# Editing a nanobody against an actinomycete sigma factor

The surface covered by the nanobody was a largely helical face of an actinomycete sigma factor, with a nonpolar middle and arginines around its rim.

Target sequence: MRLPWLRSVEPLAPPTHEELIRLVALGDEAAFAELYDAVAPRVFGLVRRVVRDPAQSQEVTQEVFLDIWTQAARFDADRGKAMAWILVIAHRRAVDRVRASQASRDRDLRQASRSTRKVTTTSRTPWKPPWTPNASARPWTP

Starting nanobody: EVQLVESGGGLVQAGGSLRLSCVASGINIRTAVLAWYRQPPGNERDWVATIYLGFTWYADSVKGRFTVSRDNAKNTLYLQMNSLEPEDTATYYCWDVDNDIWGQGTLVTVSS

Computed backbone of the complex, before any changes:
Amino acid sequence: MRLPWLRSVEPLAPPTHEELIRLVALGDEAAFAELYDAVAPRVFGLVRRVVRDPAQSQEVTQEVFLDIWTQAARFDADRGKAMAWILVIAHRRAVDRVRASQASRDRDLRQASRSTRKVTTTSRTPWKPPWTPNASARPWTP
Amino acid sequence: EVQLVESGGGLVQAGGSLRLSCVASGINIRTAVLAWYRQPPGNERDWVATIYLGFTWYADSVKGRFTVSRDNAKNTLYLQMNSLEPEDTATYYCWDVDNDIWGQGTLVTVSS
Repeated sequence: MRLPWLRSVEPLAPPTHEELIRLVALGDEAAFAELYDAVAPRVFGLVRRVVRDPAQSQEVTQEVFLDIWTQAARFDADRGKAMAWILVIAHRRAVDRVRASQASRDRDLRQASRSTRKVTTTSRTPWKPPWTPNASARPWTP
Repeated sequence: EVQLVESGGGLVQAGGSLRLSCVASGINIRTAVLAWYRQPPGNERDWVATIYLGFTWYADSVKGRFTVSRDNAKNTLYLQMNSLEPEDTATYYCWDVDNDIWGQGTLVTVSS
């Protein structure tokens, strides 16, 4: 996804992260670019601490921002801070990446010891955010 | 300043139980993103559990045996560990994900 180059209007106070997420939920690409610029270093830092590999950490960081874009409408500022919401998404994606990398390494070791056949990939259930709107009575928690 | 202090570690027999505590200051744990990690001897830190609002997640290796909880009045995070196995031997850390602050850790040793 290519983010537009955006300049904030000075001298206005910058929008809060909560305000930016609300605008993102309405499809505001400029707000998304501003949110990205504001929080991406912190998201990457957290992801890097968990995943450790810089290239994989960049990939996971991109996945985190895709999640933010697609799920911004689920954020509820009355229940928690935007940064906490963002960081729990980032942490969960990072943990899932580590688990996926370990599973791949285990399959490669088994294949090396057997020396041939294509390993059938075991199906796994994708992680789902705990606050999905389809749990209609509790949009923030399940 | 944010500070996390773990306690409750010790030596326990396999099959036993132990409850770890993480006392927080400088944050409100009710709304924080908090996690438990563990570092087995000679290995890197592994994720154990996360709590955010009323929501909890667990590593597959501990699911059904460990329970994370908190006491908002005491500003304290807990890890209840049941059916302990020698593979659970590690230093356990709590982590404030928002502030990137770790506790100093508490050692759990599970003997056969």

Numbering runs sequentially along each chain and follows no antibody scheme. All structures were predicted, and each outcome came from comparing modelled interfaces, so nothing was measured.

At the outset, the binder's Tyr37, Trp47 and Trp95 gathered around the target's His91, while its Glu44, Asp60 and Asp100 paired with the target's Arg52, Arg99 and Arg49, respectively. Each mutant was built from the best design so far, initially this nanobody, and compared with it.

## Mutant 1

The binder's CDR2 loop received two edits, leucine 53 to tyrosine and phenylalanine 55 to arginine. Leu53 had rested against the target's Arg79, and Phe55 against its Pro130.

The mutant ranked far worse and was dropped. No reliable binding arrangement emerged. An added positive charge may have suited this arginine-rich surface poorly, but the tyrosine could equally have been responsible.

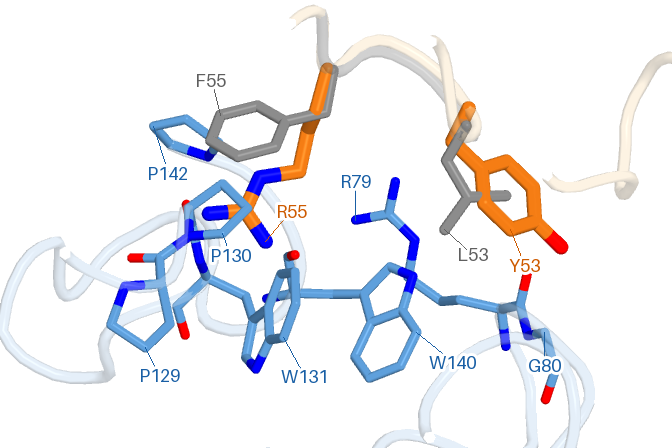
Tyr53 and Arg55 overlaid on the earlier pose near the target's Arg79 and Pro130, with old side chains gray, new ones orange and target residues blue. These views use one predicted model apiece and draw its polar contacts as dashes; only those that persist from model to model count as bonds in the text.

## Mutant 2

Threonine 31 to isoleucine, in CDR1, accompanied leucine 53 to isoleucine. Thr31 had only grazed the target's Arg79 and Ala84, while Leu53 lay against Arg79.

Predicted affinity decreased sharply, and the binder could not be placed with confidence. Isoleucine branches closer to the backbone than leucine, which might have disturbed CDR2, although the contacts offered no explanation.

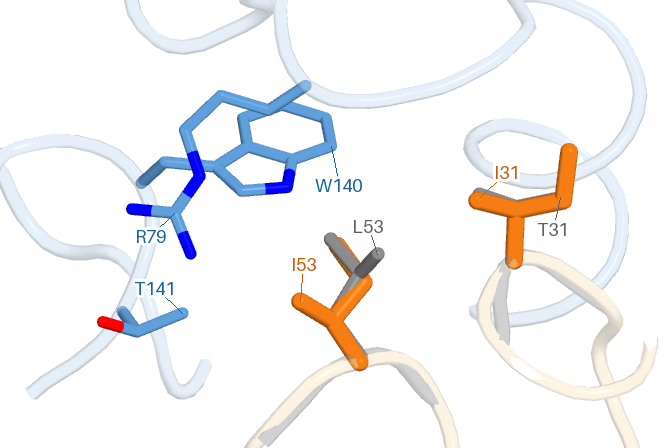
Ile31 and Ile53 overlaid on the earlier pose, with the target's Arg79 and Trp140.

## Mutant 3

The edits were tyrosine 52 to phenylalanine and, in CDR3, aspartate 98 to lysine. Tyr52 had covered the target's Ala84 and Val88. Asp98 had touched Ala84 and formed a backbone hydrogen bond with the target's Arg42.

This pair was predicted to be very damaging, leaving the complex uncertain. Lysine near Arg42 could have caused repulsion, and the loss of the tyrosine hydroxyl may also have mattered.

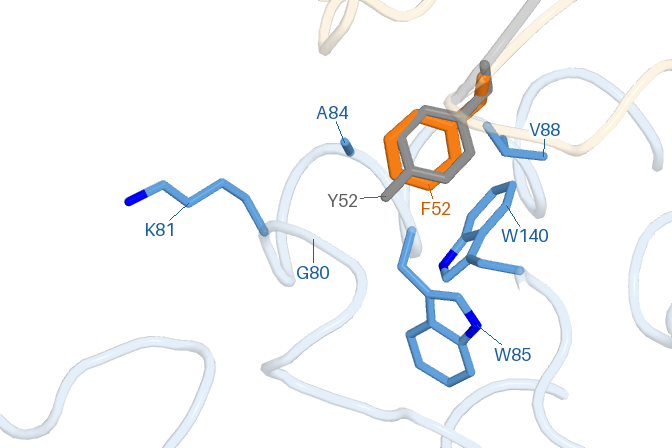
The tyrosine 52 to phenylalanine edit beside the target's Ala84, Trp85 and Val88.

## Mutant 4

Alanine 35 to glutamine was combined with phenylalanine 55 to methionine. Ala35, in CDR1, had brushed the target's His91, and Phe55 had met its Pro130.

The modelled interaction became much weaker, with no dependable pose. Glutamine may have crowded the aromatic residues around His91, though its effect was not isolated.

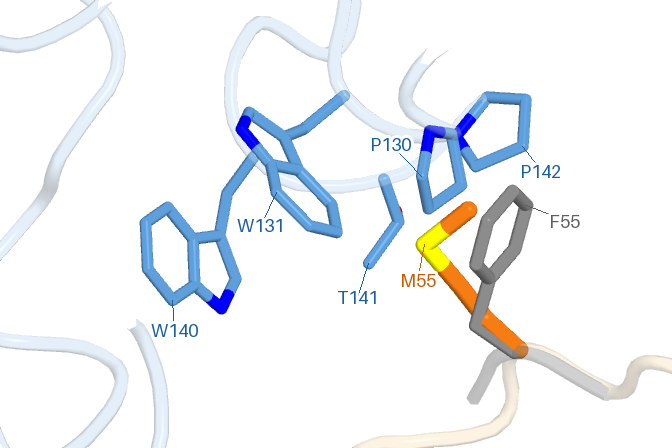
Met55 overlaid on the earlier pose near the target's Pro130 and Trp131.

## Mutant 5

Leucine 53 to serine and phenylalanine 55 to leucine shrank the side chains that had contacted the target's Arg79 and Pro130.

The mutant ranked worse, so the starting nanobody remained the best design so far. The pose shifted, leaving Leu55 against the target's Ala84 and Ser53 just reaching it. The binder's Tyr52 gained the target's Met83, and its Asp98 formed a salt bridge with Arg42. However, the binder's Val33 lost Ala84 and Val88, and Tyr52 also left Val88. Poorer coverage of this nonpolar patch probably outweighed the gains.

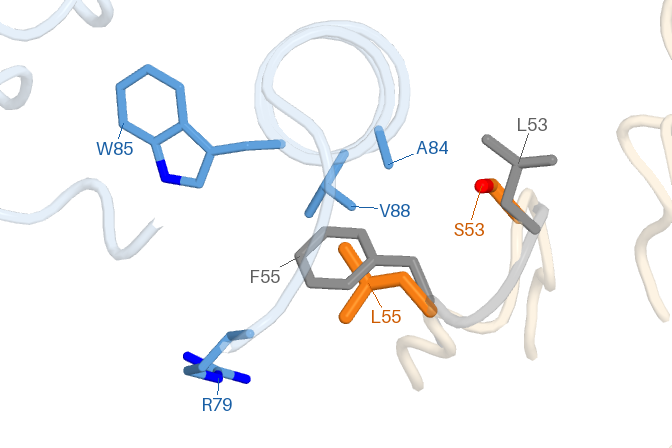
Ser53 and Leu55 near the target's Arg79, Ala84 and Val88, with the old binder overlaid on the new pose.

## Mutant 6

Tryptophan 57 to phenylalanine was paired with valine 97 to arginine. Trp57, in CDR2, had leaned on the target's Val88, and Val97, in CDR3, on its Leu46.

The edits were expected to hurt badly, and no convincing complex formed in the model. A smaller ring may have covered Val88 less well, while arginine would have brought charge to a nonpolar contact.

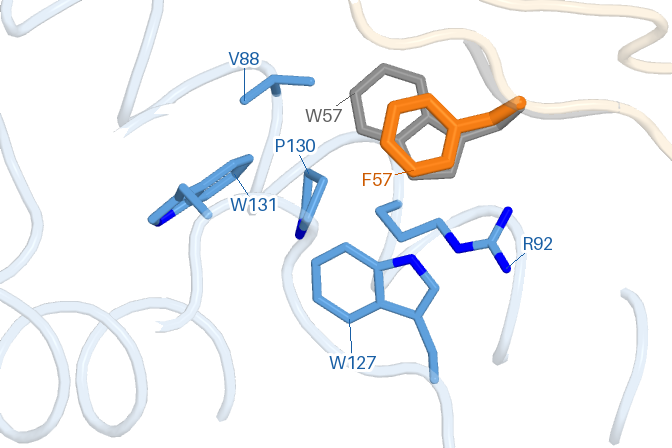
Phe57 overlaid on the earlier pose beside the target's Val88 and Arg92.

## Mutant 7

Threonine 31 to serine trimmed a residue in light contact with the target's Arg79 and Ala84. It came with tryptophan 57 to phenylalanine, at the Val88 contact.

A steep decrease in predicted affinity followed, and the binder's position was unresolved. Because the serine edit was mild and peripheral, the smaller ring seemed the likelier cause.

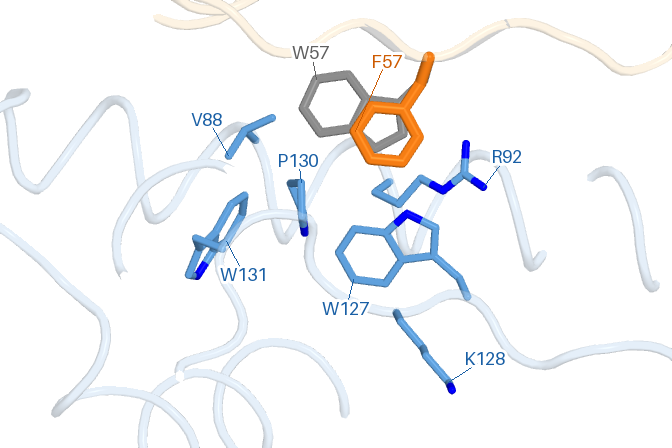
Phe57 overlaid on the earlier pose, with the target's Val88, Arg92 and Trp127.

## Mutant 8

The edits were phenylalanine 55 to tryptophan and tryptophan 95 to isoleucine. Phe55 had touched the target's Pro130, while Trp95, in CDR3, spanned its Leu46, Arg49, Val50 and His91.

This mutant ranked much worse and lacked a trustworthy pose. Isoleucine probably could not fill the space occupied by the broad indole ring, although added bulk at position 55 may have contributed.

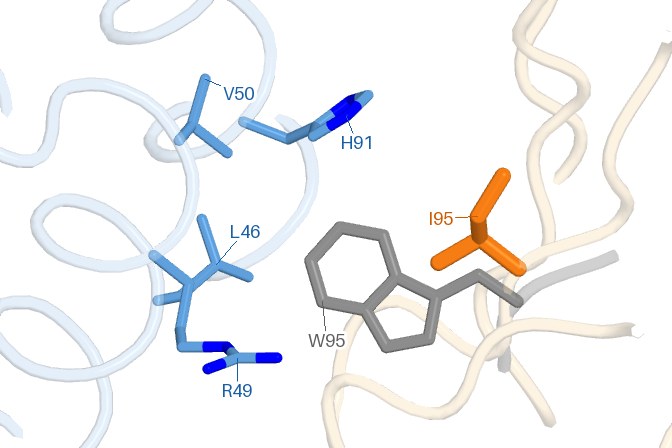
The tryptophan 95 to isoleucine edit among the target's Leu46, Arg49, Val50 and His91.

## Mutant 9

Valine 33 to alanine, in CDR1, accompanied aspartate 98 to glutamate. Val33 had sat against the target's Ala84 and Val88. Asp98 had touched Ala84 and made the backbone hydrogen bond with Arg42.

Predicted affinity increased, and this mutant became the best design so far. Glu98 kept both interactions, added a salt bridge with the target's Lys81 and reached its Met83. Ala33 only skimmed Val88. The binder's Val97 moved from the target's Leu46 to Leu87, and its Asp100 lost packing against Arg49 but kept the salt bridge. Glutamate's longer reach plausibly helped, though the smaller Ala33 may also have let the binder settle.

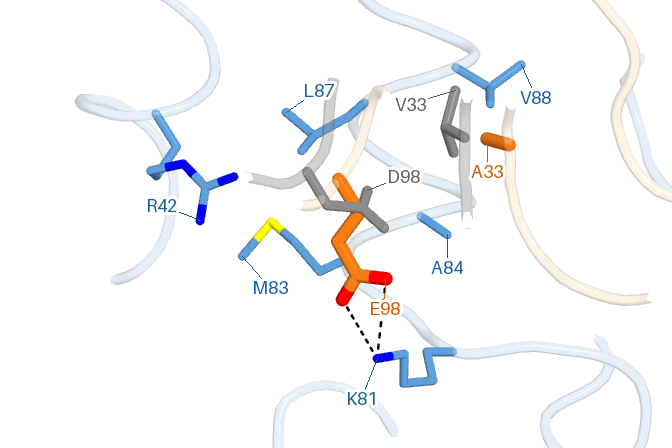
Ala33 and Glu98 with the target's Arg42, Lys81, Met83, Ala84 and Val88.

## Mutant 10

With Ala33 and Glu98 carried forward, the next edits were tyrosine 52 to phenylalanine and aspartate 100 to tyrosine. Tyr52 now contacted the target's Ala84, Trp85 and Val88, and Asp100, in CDR3, paired with its Arg49.

The combination was predicted to be severely damaging, and no arrangement could be trusted. Tyrosine could not replace the charge of Asp100. Phe52 had also appeared in mutant 3, so the missing hydroxyl remained another possible cause.

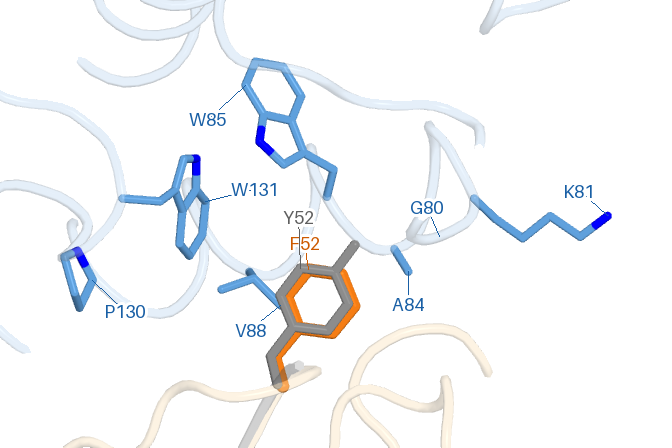
The tyrosine 52 to phenylalanine edit near the target's Lys81, Ala84, Trp85 and Val88.

## Mutant 11

Tryptophan 57 to isoleucine was made with glutamate 98 to methionine. Trp57 had lain across the target's Val88 and Arg92, and Glu98 had engaged its Arg42, Lys81, Met83 and Ala84.

The modelled interaction weakened greatly, and the pose became doubtful. Methionine offered length without charge, and isoleucine lacked a flat face to lay against arginine. Either loss might have sufficed.

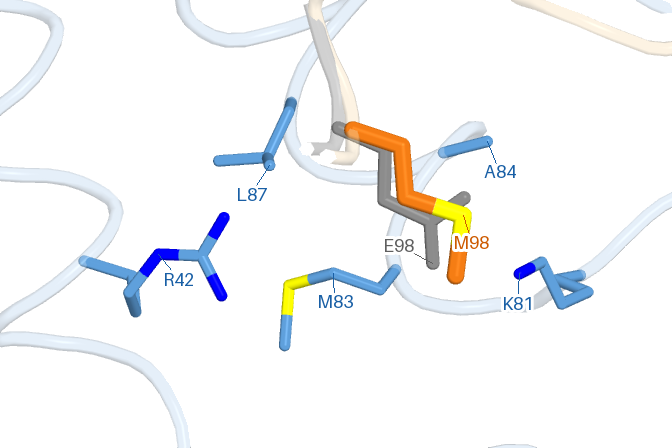
Met98 overlaid on the earlier pose among the target's Arg42, Lys81, Met83 and Ala84.

## Mutant 12

Leucine 53 to lysine and valine 97 to alanine altered residues that had met the target's Arg79 and Leu87, respectively.

The result ranked far worse, without a credible placement. Lysine may have been repelled by Arg79, and alanine was perhaps too short to reach Leu87.

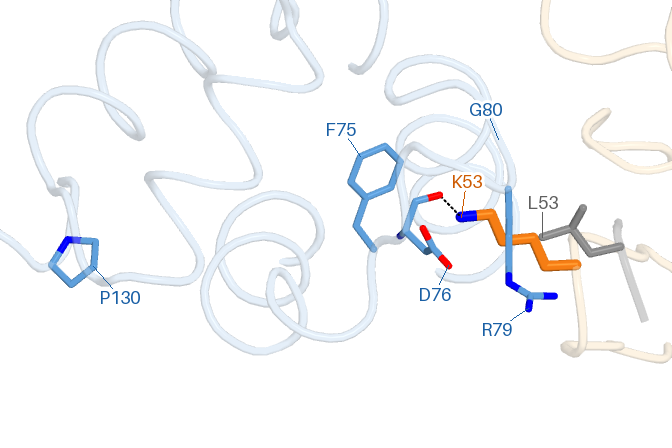
The leucine 53 to lysine edit near the target's Asp76 and Arg79.

## Mutant 13

The edits were phenylalanine 55 to tyrosine and tryptophan 57 to leucine. Phe55 no longer had a consistent partner on the target, whereas Trp57 contacted its Val88 and Arg92.

These changes were expected to hurt considerably, and the model settled on no clear complex. Every mutant lacking Trp57 had fared similarly, suggesting that its large ring mattered.

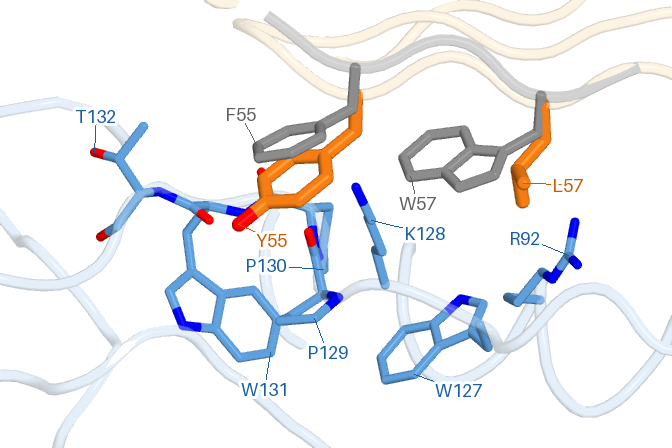
Tyr55 and Leu57 overlaid on the earlier pose near the target's Arg92, Pro130 and Trp131.

## Mutant 14

Alanine 33 to threonine came with phenylalanine 55 to leucine. Ala33 had lightly touched the target's Val88, and Phe55 made no lasting contact.

Predicted affinity fell markedly, and the binding mode was uncertain. Similarly sized valine had been accommodated at position 33, so threonine's polarity seemed a likelier problem than its bulk. Leu55 could not be excluded.

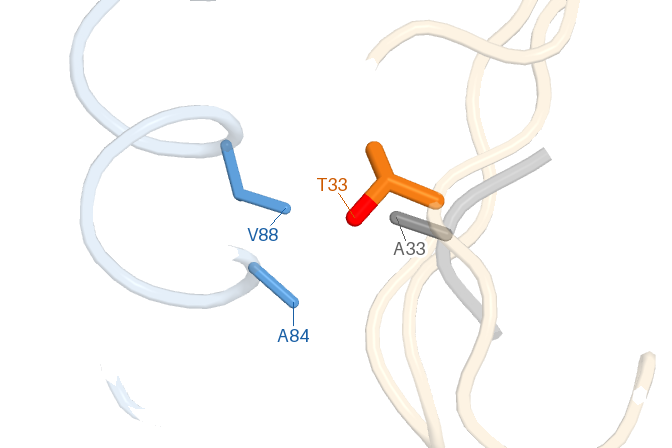
The alanine 33 to threonine edit beside the target's Ala84 and Val88.

## Mutant 15

Glycine 54 to aspartate and phenylalanine 55 to aspartate changed neighbouring CDR2 residues, neither of which had consistently touched the target.

The pair was predicted to be advantageous and was kept. Asp54 formed a salt bridge with the target's Arg79, while Asp55 found no regular partner. The binder's Asp60 also came to rest against the target's Arg99. The new charge pair was the most direct explanation, although Asp55 may have helped by making the loop more negative.

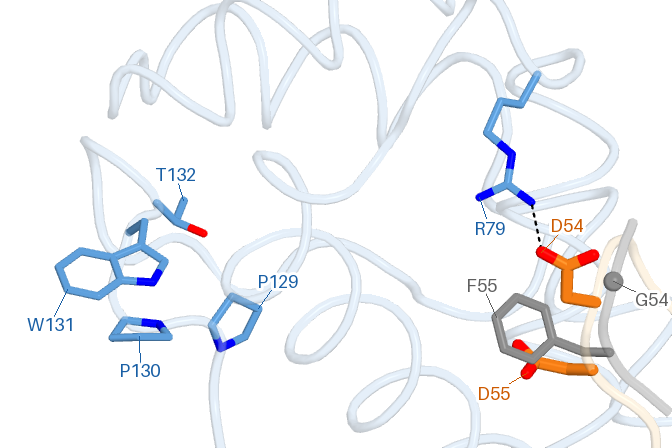
Asp54 and Asp55 near the target's Arg79, Pro130 and Trp131.

## The resulting design

Mutant 15 was the best overall, carrying Ala33, Asp54, Asp55 and Glu98. It ranked far better than the starting nanobody and had a confidently predicted interface.

Final nanobody: EVQLVESGGGLVQAGGSLRLSCVASGINIRTAALAWYRQPPGNERDWVATIYLDDTWYADSVKGRFTVSRDNAKNTLYLQMNSLEPEDTATYYCWDVENDIWGQGTLVTVSS

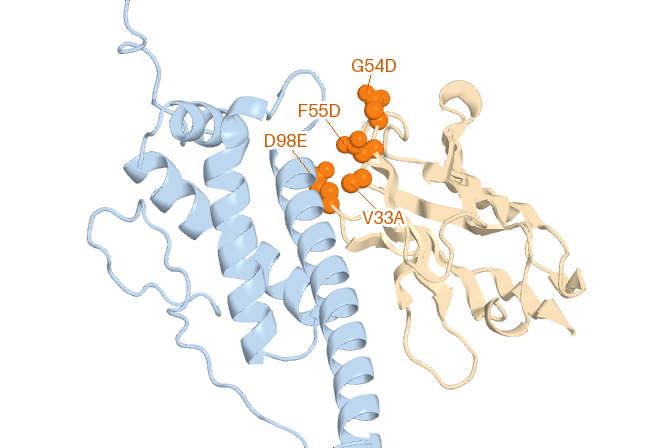
The whole final complex, with the target pale blue, the binder pale orange and side chains that differ from the start as orange spheres.

## What the predictions favored

At the centre, the predictions favored aromatic binder residues: Tyr37 hydrogen-bonded to the target's His91, Trp47 against His91 and Val95, Trp95 against Leu46 and His91, Tyr52 over Ala84, Trp85 and Val88, and Trp57 across Val88 and Arg92. The binder's Leu53 and Val97 added aliphatic contacts with Arg79 and Leu87, and a small alanine was accommodated at position 33.

At the rim, they favored acidic binder residues, with Glu44, Asp54, Asp60 and Asp100 pairing with the target's Arg52, Arg79, Arg99 and Arg49, respectively. The binder's Glu98 held Arg42 through a backbone hydrogen bond and touched Met83 and Ala84, although its Lys81 salt bridge was not seen in the final model. The binder's Lys63 remained close to the like-charged Arg99.

Because edits always came in pairs, individual effects remained inferences. The pattern nevertheless argued against adding positive charge, removing the acids at binder positions 98 and 100, shrinking Trp57 or Trp95, and replacing Tyr52 or Leu53.